# Side-chain substitutions in a nanobody directed at an RCK domain protein

The target was an RCK N-terminal domain-containing protein from Bacilli.

Target sequence: MANSHQQQSFAVLGLGKFGMALPMALLQADQDVFLVIDSNEEVVNDVAHLVTHAVIADATDEDELRDLDIGSFDHVFVTMGENVEGSIITTMLAKKIGAPDVTTRANN

Starting nanobody, numbered sequentially along the chain: QVQLVESGGGLVQAGGSLRLSCAASGSISSAIAAGWYRQAPGKQRELVAAISSLGSINYADSVKGRFTLSRDNAKNTVYLQMNSLKPEDTAVYYCNVFSRRDYWGQGTQVTVSS

Folding the sequences together gives this model.
């Protein structure tokens, strides 16, 4: 019997070089649904022990974001830091797909 | 609601193999993630292996090269082939399917004797 919560769902798209700190800071008190994606397998492996779900994916690819159902998440964070072009593209795609709350964070 | 039925656990000697199966009552091909987690006594539950809706697979470092995750979309089943088993792999193994929420199986015990 699984515990059911009325909590919010979070997706973090890209982890940049400071990306692990963002999931830890935002959701440390929340033990619920959290998806993190990054195109770098090593980054995904590093975060997989800290979050419920970590997936290797290209956040700038609209089809991949749709297949991951990004629009169904209550909050989407775009944290691709050093990749400014990727951050802009991913932010636009998340909004286009229908995510209700999209926040983009710069590395600095 | 998705129901998950796990099978294939048991007792095996170190170096042996087991194959876990997880049959889902609904489609898993569109799930954001499906896979296996494990929890040893006194430890936190940890990822073993998961496959995304994109087909990408993520393995815990401790099982890479020894465990293989596969999915049969027609049967809505996820498999975990566990080879070269070590006593450290002893745990309850849980199937997980993530769509809009997490669905968990009841767990199947895997015990690896030295």
């Amino acid at each position: 019997m699984a515990n059911s919560h009325q909590q919010q769902s979070f997706a973090v798209l890209g982890l940049g070089k400071f990306g692990m700190a963002l999931p830890m800071a935002l959701l440390q008190a929340d033990q619920d649904v959290f998806l993190v994606i990054d195109s770098n397998e090593e980054v995904v492996n590093d975060v997989a022990h800290l979050v419920t779900h970590a997936v290797i994916a290209d956040a700038t690819d609209e089809d991949e974001l749709r297949d991951l159902d990004i629009g169904s998440f209550d909050h989407v964070f775009v944290t691709m830091g050093e990749n400014v072009e990727g951050s802009i593209i991913t932010t636009m795609l998340a909004k286009k797909i229908g995510a209700p709350d999209v926040t983009t964070r710069a590395n600095n | 609601q998705v129901q998950l039925v796990e099978s294939g656990g048991g007792l095996v000697q170190a170096g042996g193999s087991l194959r876990l199966s997880c049959a889902a009552s609904g489609s898993i091909s569109s799930a954001i993630a499906a896979g296996w987690y494990r929890q040893a006594p006194g430890k936190q539950r940890e990822l073993v292996a998961a496959i995304s809706s994109l087909g990408s697979i993520n393995y815990a470092d401790s099982v890479k090269g020894r465990f293989t995750l596969s999915r049969d979309n027609a049967k809505n089943t996820v498999y975990l082939q566990m080879n070269s088993l070590k006593p450290e792999d002893t745990a309850v193994y849980y199937c997980n399917v993530f769509s809009r929420r997490d669905y968990w199986g009841q767990g199947t015990q895997v015990t690896v004797s030295s």

Nothing was measured in the laboratory: all structures were predicted, and each effect was judged from the computed interface.

## The CDR loops and the target strands

The first trial made the substitution R101S in CDR3 of the binder, where the arginine had no consistent contact with the target. The modelled interface was essentially unchanged, and the starting design remained the parent, the design on which the next substitution was made. Serine found no steady partner either. The neighbouring binder residue R100 lost its salt bridge to target D69, apparently at little cost.

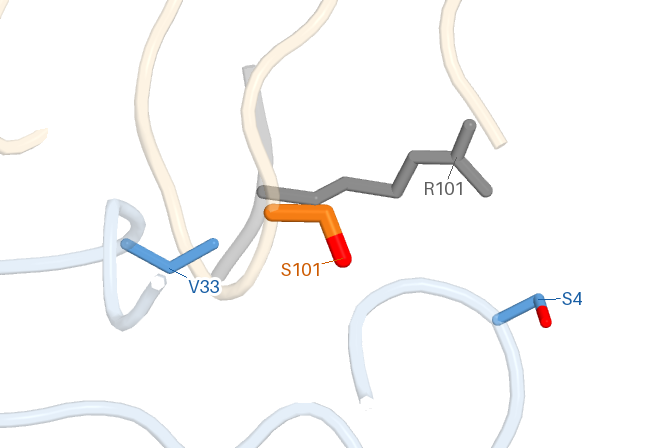
R101S near target S4 and V33, with the old side chain in gray, the new one in orange and target residues in blue. Each close-up shows one of several predicted models, with close polar atoms joined by dashes; the text goes by what most predictions agree on, which may be fewer bonds.

In CDR2, S52G removed a small side chain that rested against V55 on a target strand. The modelled interface deteriorated sharply, and the serine was kept. The variant could not be placed on the target with confidence, so its contacts were unknown. Glycine may have both removed the packing and made the loop too flexible.

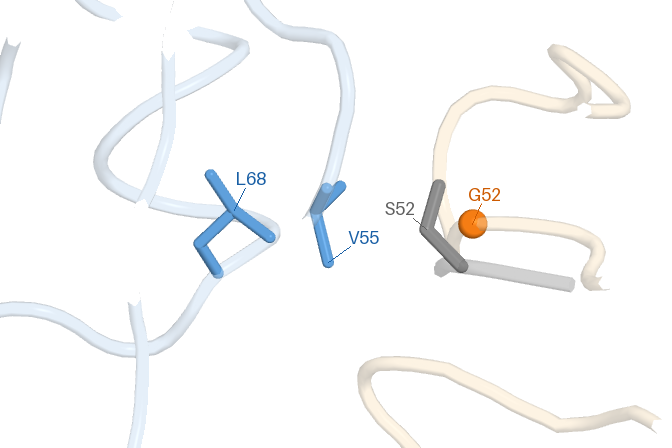
S52G beside target V55 and L68.

The CDR1 substitution A33T replaced an alanine that only grazed target H53. The modelled interface improved, and this variant became the parent. Threonine formed a hydrogen bond to the histidine, which suggested that its short, hydroxyl-bearing side chain supplied a polar partner that the methyl group of alanine could not.

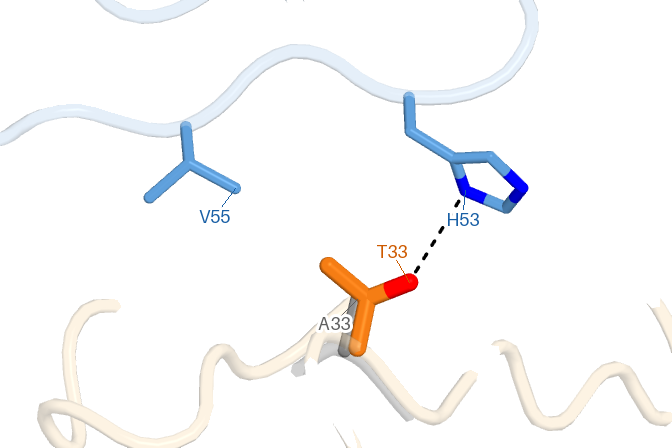
A33T with target H53 and V55.

Binder N96, in CDR3, also made only marginal contact with target H53, and the next trial tested N96R. A large deterioration of the modelled interface followed, and the substitution was discarded. No reliable arrangement of the complex emerged. A long, positively charged arginine was perhaps difficult to accommodate beside a histidine already surrounded by binder residues.

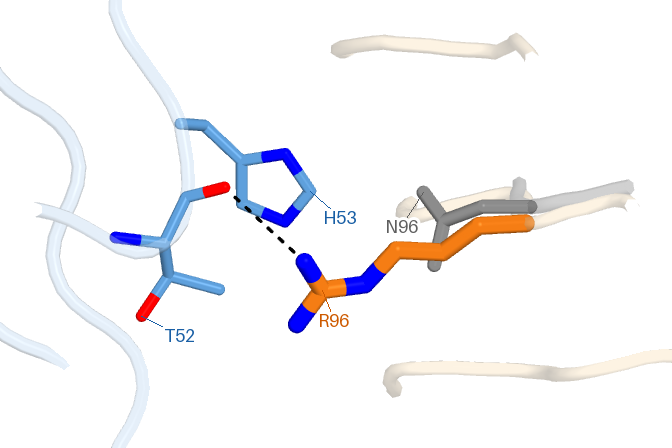
N96R near target T52 and H53.

## CDR2 at the target helix and CDR1 at the histidine

L54N altered a CDR2 leucine that lay against target A57 and the helical residues E64, D67 and L68. The modelled interface deteriorated, leaving the A33T design as the parent. Asparagine formed a hydrogen bond to target E64 but retained none of the leucine's packing. The polar contact probably did not compensate for uncovering a partly hydrophobic patch.

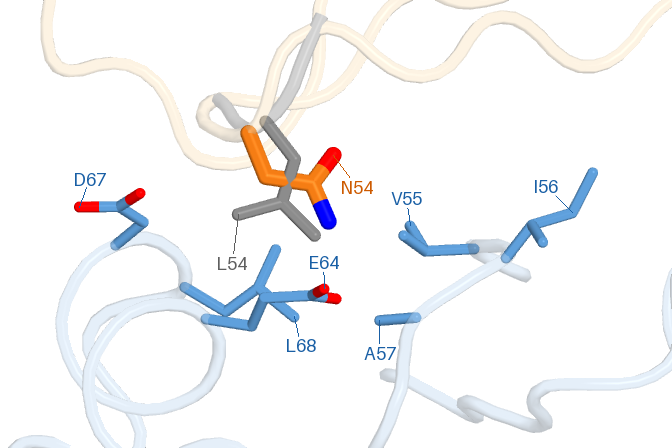
L54N among target V55, I56, A57, E64, D67 and L68.

T33I exchanged the binder threonine that was hydrogen-bonded to target H53 for a larger, nonpolar residue. Relative to the parent, the modelled interface deteriorated, and threonine stayed. Isoleucine packed against target H53 and V55 without the hydrogen bond, and binder R100 lost its salt bridge to target D69. Because that bridge had disappeared harmlessly with R101S, the missing hydrogen bond was the likelier cause.

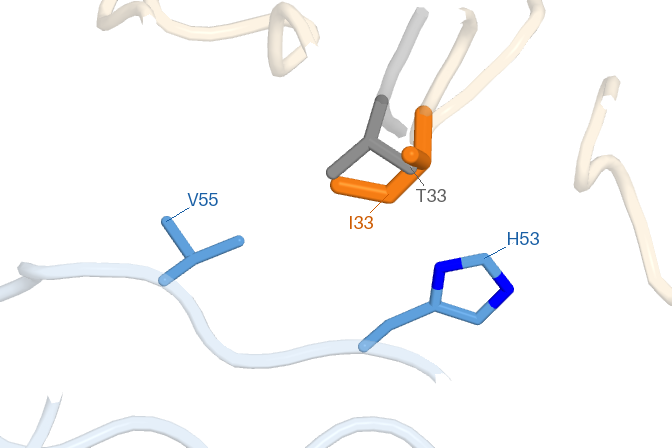
T33I beside target H53 and V55.

L54V returned to the binder leucine that touched target A57, E64, D67 and L68. Here the modelled interface improved, making A33T/L54V the parent. Valine itself packed only against target E64 and L68, but contacts appeared elsewhere: binder S53 packed against target D67, binder S56 against target I56, and the binder's framework residue K64 formed a salt bridge with target E41. The shorter side chain may have let the nanobody settle closer while preserving the hydrophobic character that asparagine lacked.

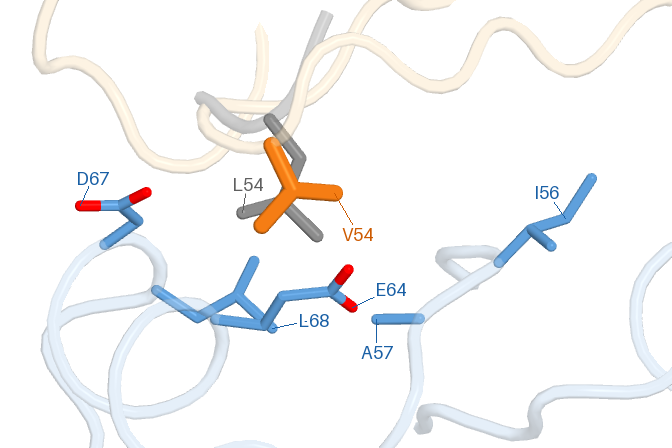
L54V among target I56, A57, E64, D67 and L68.

T33I was then tested in this new parent, where the threonine still hydrogen-bonded to target H53. The modelled interface again deteriorated, and the substitution was dropped. As before, isoleucine traded the hydrogen bond for packing against target H53 and V55, although this time binder I32 lost its contact with target L35. The same result in both backgrounds supported a preference for a small polar group at position 33.

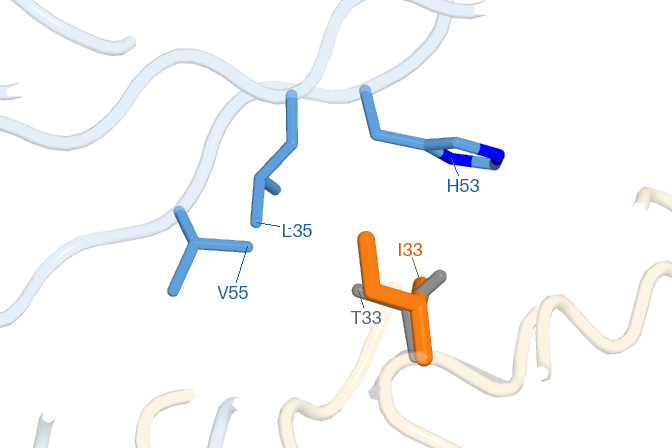
T33I with target L35, H53 and V55.

## CDR3 and CDR2 along the strands and their margins

F98S replaced the CDR3 phenylalanine whose ring lay against target V33, H53 and F73. The modelled interface deteriorated severely, so the parent was retained. The prediction gave no dependable placement for the variant. Serine was presumably too small and too polar to cover the largely hydrophobic and aromatic surface that the ring had occupied.

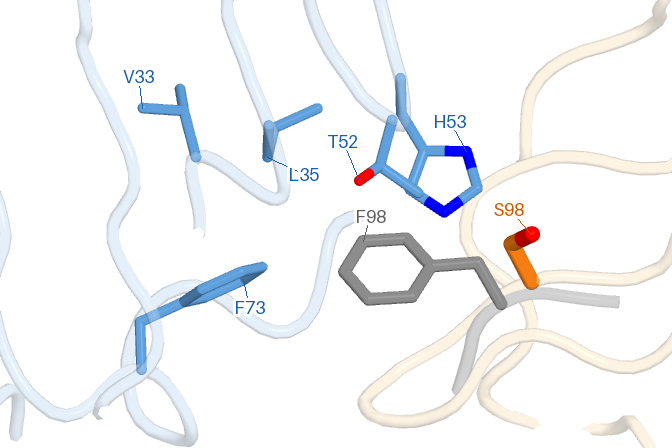
F98S among target V33, L35, T52, H53 and F73.

In CDR2, S56G changed a serine that both packed against target I56 and hydrogen-bonded to its backbone. This caused the modelled interface to deteriorate, and it was not carried forward. Glycine made no lasting contact with the target. The loss of these interactions with the strand, possibly together with greater loop flexibility, offered a plausible explanation.

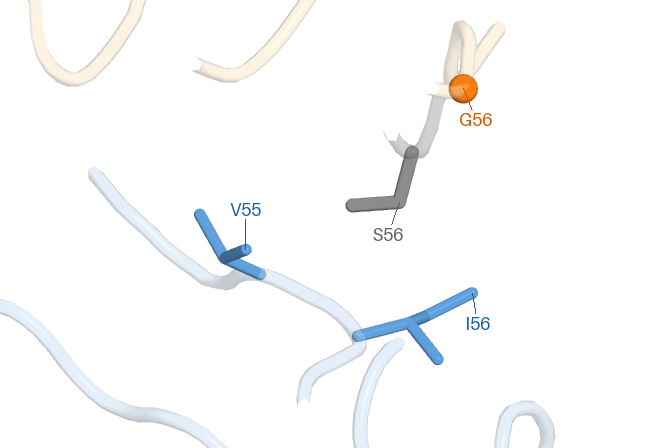
S56G beside target V55 and I56.

R101Y revisited the CDR3 arginine, which in the current parent just brushed target Q7. The modelled interface held steady, and the parent stayed as it was. Tyrosine made similarly faint contact with that glutamine. Taken with R101S, the result suggested that this position was too peripheral for its size or charge to matter much.

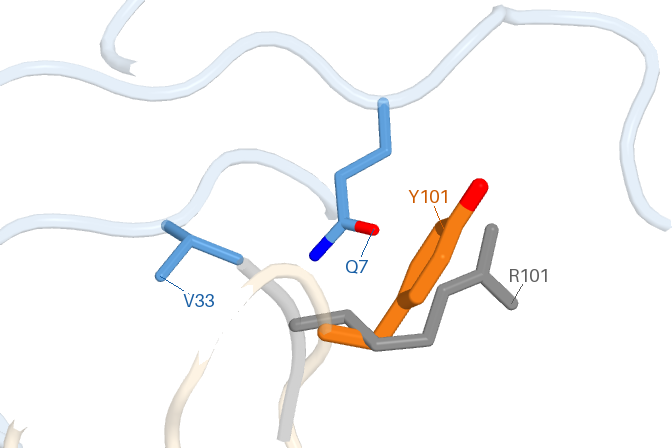
R101Y near target Q7 and V33.

At the end of CDR2, Y59R replaced a tyrosine that scarcely reached N45 on a target helix. There was no appreciable change in the modelled interface, and tyrosine was retained. Arginine engaged the asparagine no more closely, so neither side chain appeared to contribute much.

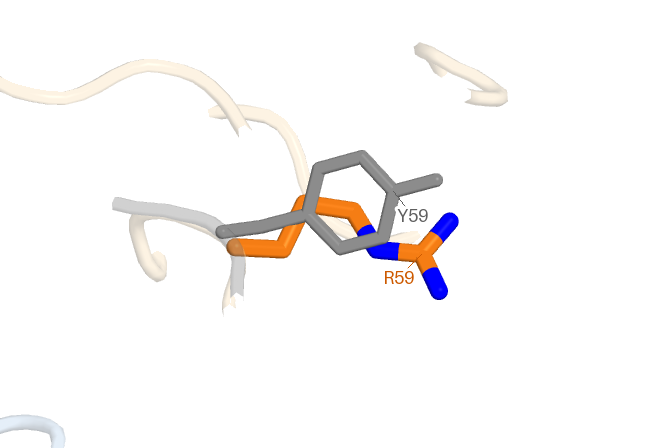
Y59R, with no target residue close enough to be drawn.

F98N put an amide in place of the binder ring that contacted target V33, H53 and F73. The modelled interface deteriorated greatly, and phenylalanine remained. As with serine, the complex could not be predicted with confidence. The shared behaviour of these two polar replacements pointed to a need for hydrophobic bulk, although it did not establish that the residue had to be aromatic.

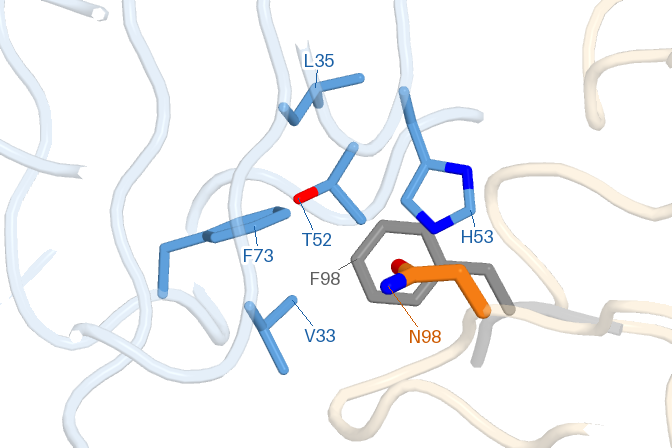
F98N among target V33, L35, T52, H53 and F73.

Further along CDR3, D102H replaced an aspartate that hydrogen-bonded to target H53 and packed against it. The result was a steep deterioration of the modelled interface, and the parent was kept. With no trustworthy structure, the new contacts could not be assigned. Histidine is bulkier and lacks the negative charge of aspartate, and either difference could have disrupted the pairing with target H53.

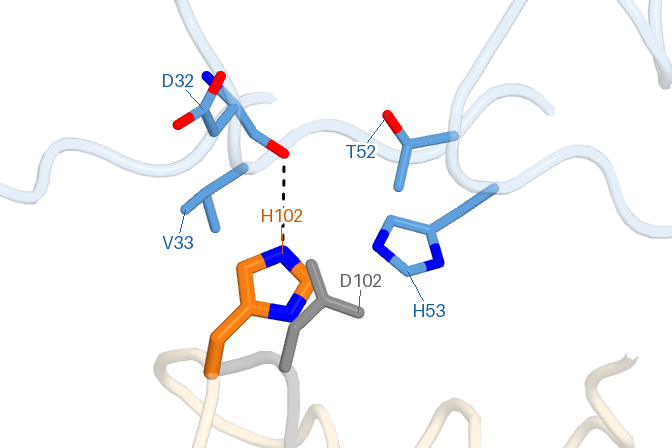
D102H near target D32, V33, T52 and H53.

S56Y introduced an aromatic ring at the CDR2 serine that touched target I56 and bonded to its backbone. The modelled interface deteriorated, and serine was again retained. Tyrosine preserved the packing against the isoleucine but not the hydrogen bond. Since glycine had also lost this bond, the advantage of serine probably lay in a hydroxyl held close to the main chain.

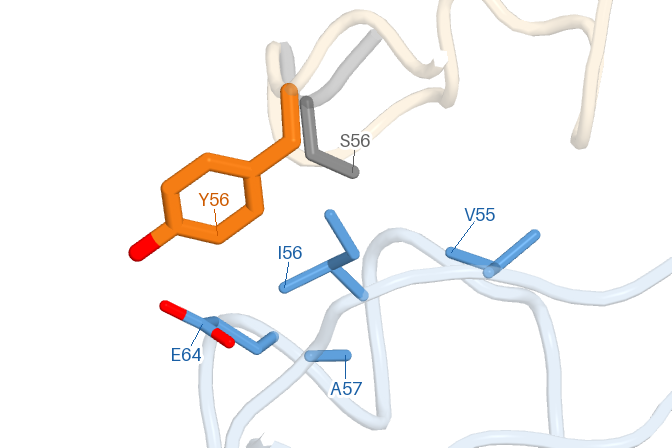
S56Y with target V55, I56, A57 and E64.

R100K exchanged one basic residue for another in CDR3, where the arginine formed a salt bridge with target D69 and lay against target S72. The modelled interface stayed about the same, and the substitution was not adopted. Lysine kept the contact with the serine but did not form the bridge. In agreement with R101S, this charge pair seemed dispensable.

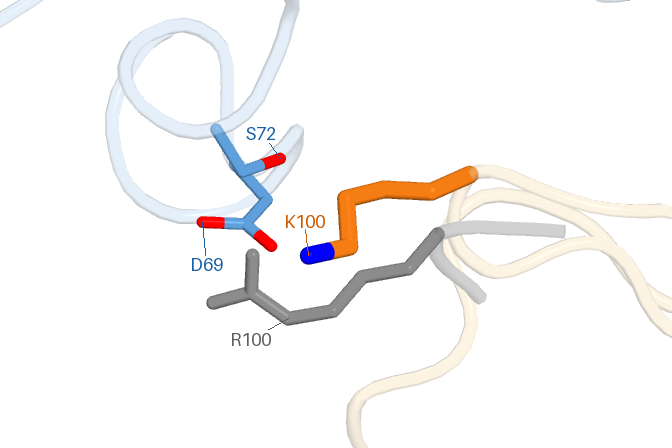
R100K beside target D69 and S72.

## The interface as a whole

The best design overall was A33T/L54V. Its modelled interface was greatly improved over that of the starting nanobody, and was predicted with moderate confidence.

Final sequence: QVQLVESGGGLVQAGGSLRLSCAASGSISSAITAGWYRQAPGKQRELVAAISSVGSINYADSVKGRFTLSRDNAKNTVYLQMNSLKPEDTAVYYCNVFSRRDYWGQGTQVTVSS

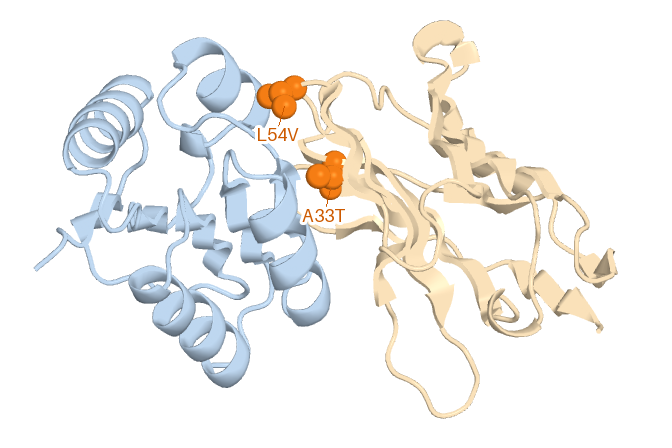
The final complex, with the target in pale blue, the binder in pale orange and the side chains from A33T/L54V as orange spheres.

The predictions favored a binder that met target H53 with both hydrogen bonds and hydrophobic packing. Binder T33 provided a short polar side chain, D102 an acidic partner, and F98 a large nonpolar ring that also covered target V33 and F73. In CDR2, they favored compact residues: serine at 52 against target V55, a small hydrophobic valine at 54 against target E64 and L68, and serine at 56 to bond with the backbone of target I56.

Other binder residues made predicted contacts but were never substituted, so their requirements remained untested. I32 lay against target L35, L68, D69 and F73, Y37 and S53 bonded to the backbones of target T52 and D67 respectively, and K64 paired with target E41. Binder positions 59, 100 and 101 tolerated the replacements tried, without benefit.

On this computed evidence, the changes to avoid in the binder were glycine at 52 or 56, small polar residues at 98, asparagine at 54, arginine at 96, histidine at 102, and larger side chains at 33 or 56 that offered packing at the expense of a hydrogen bond.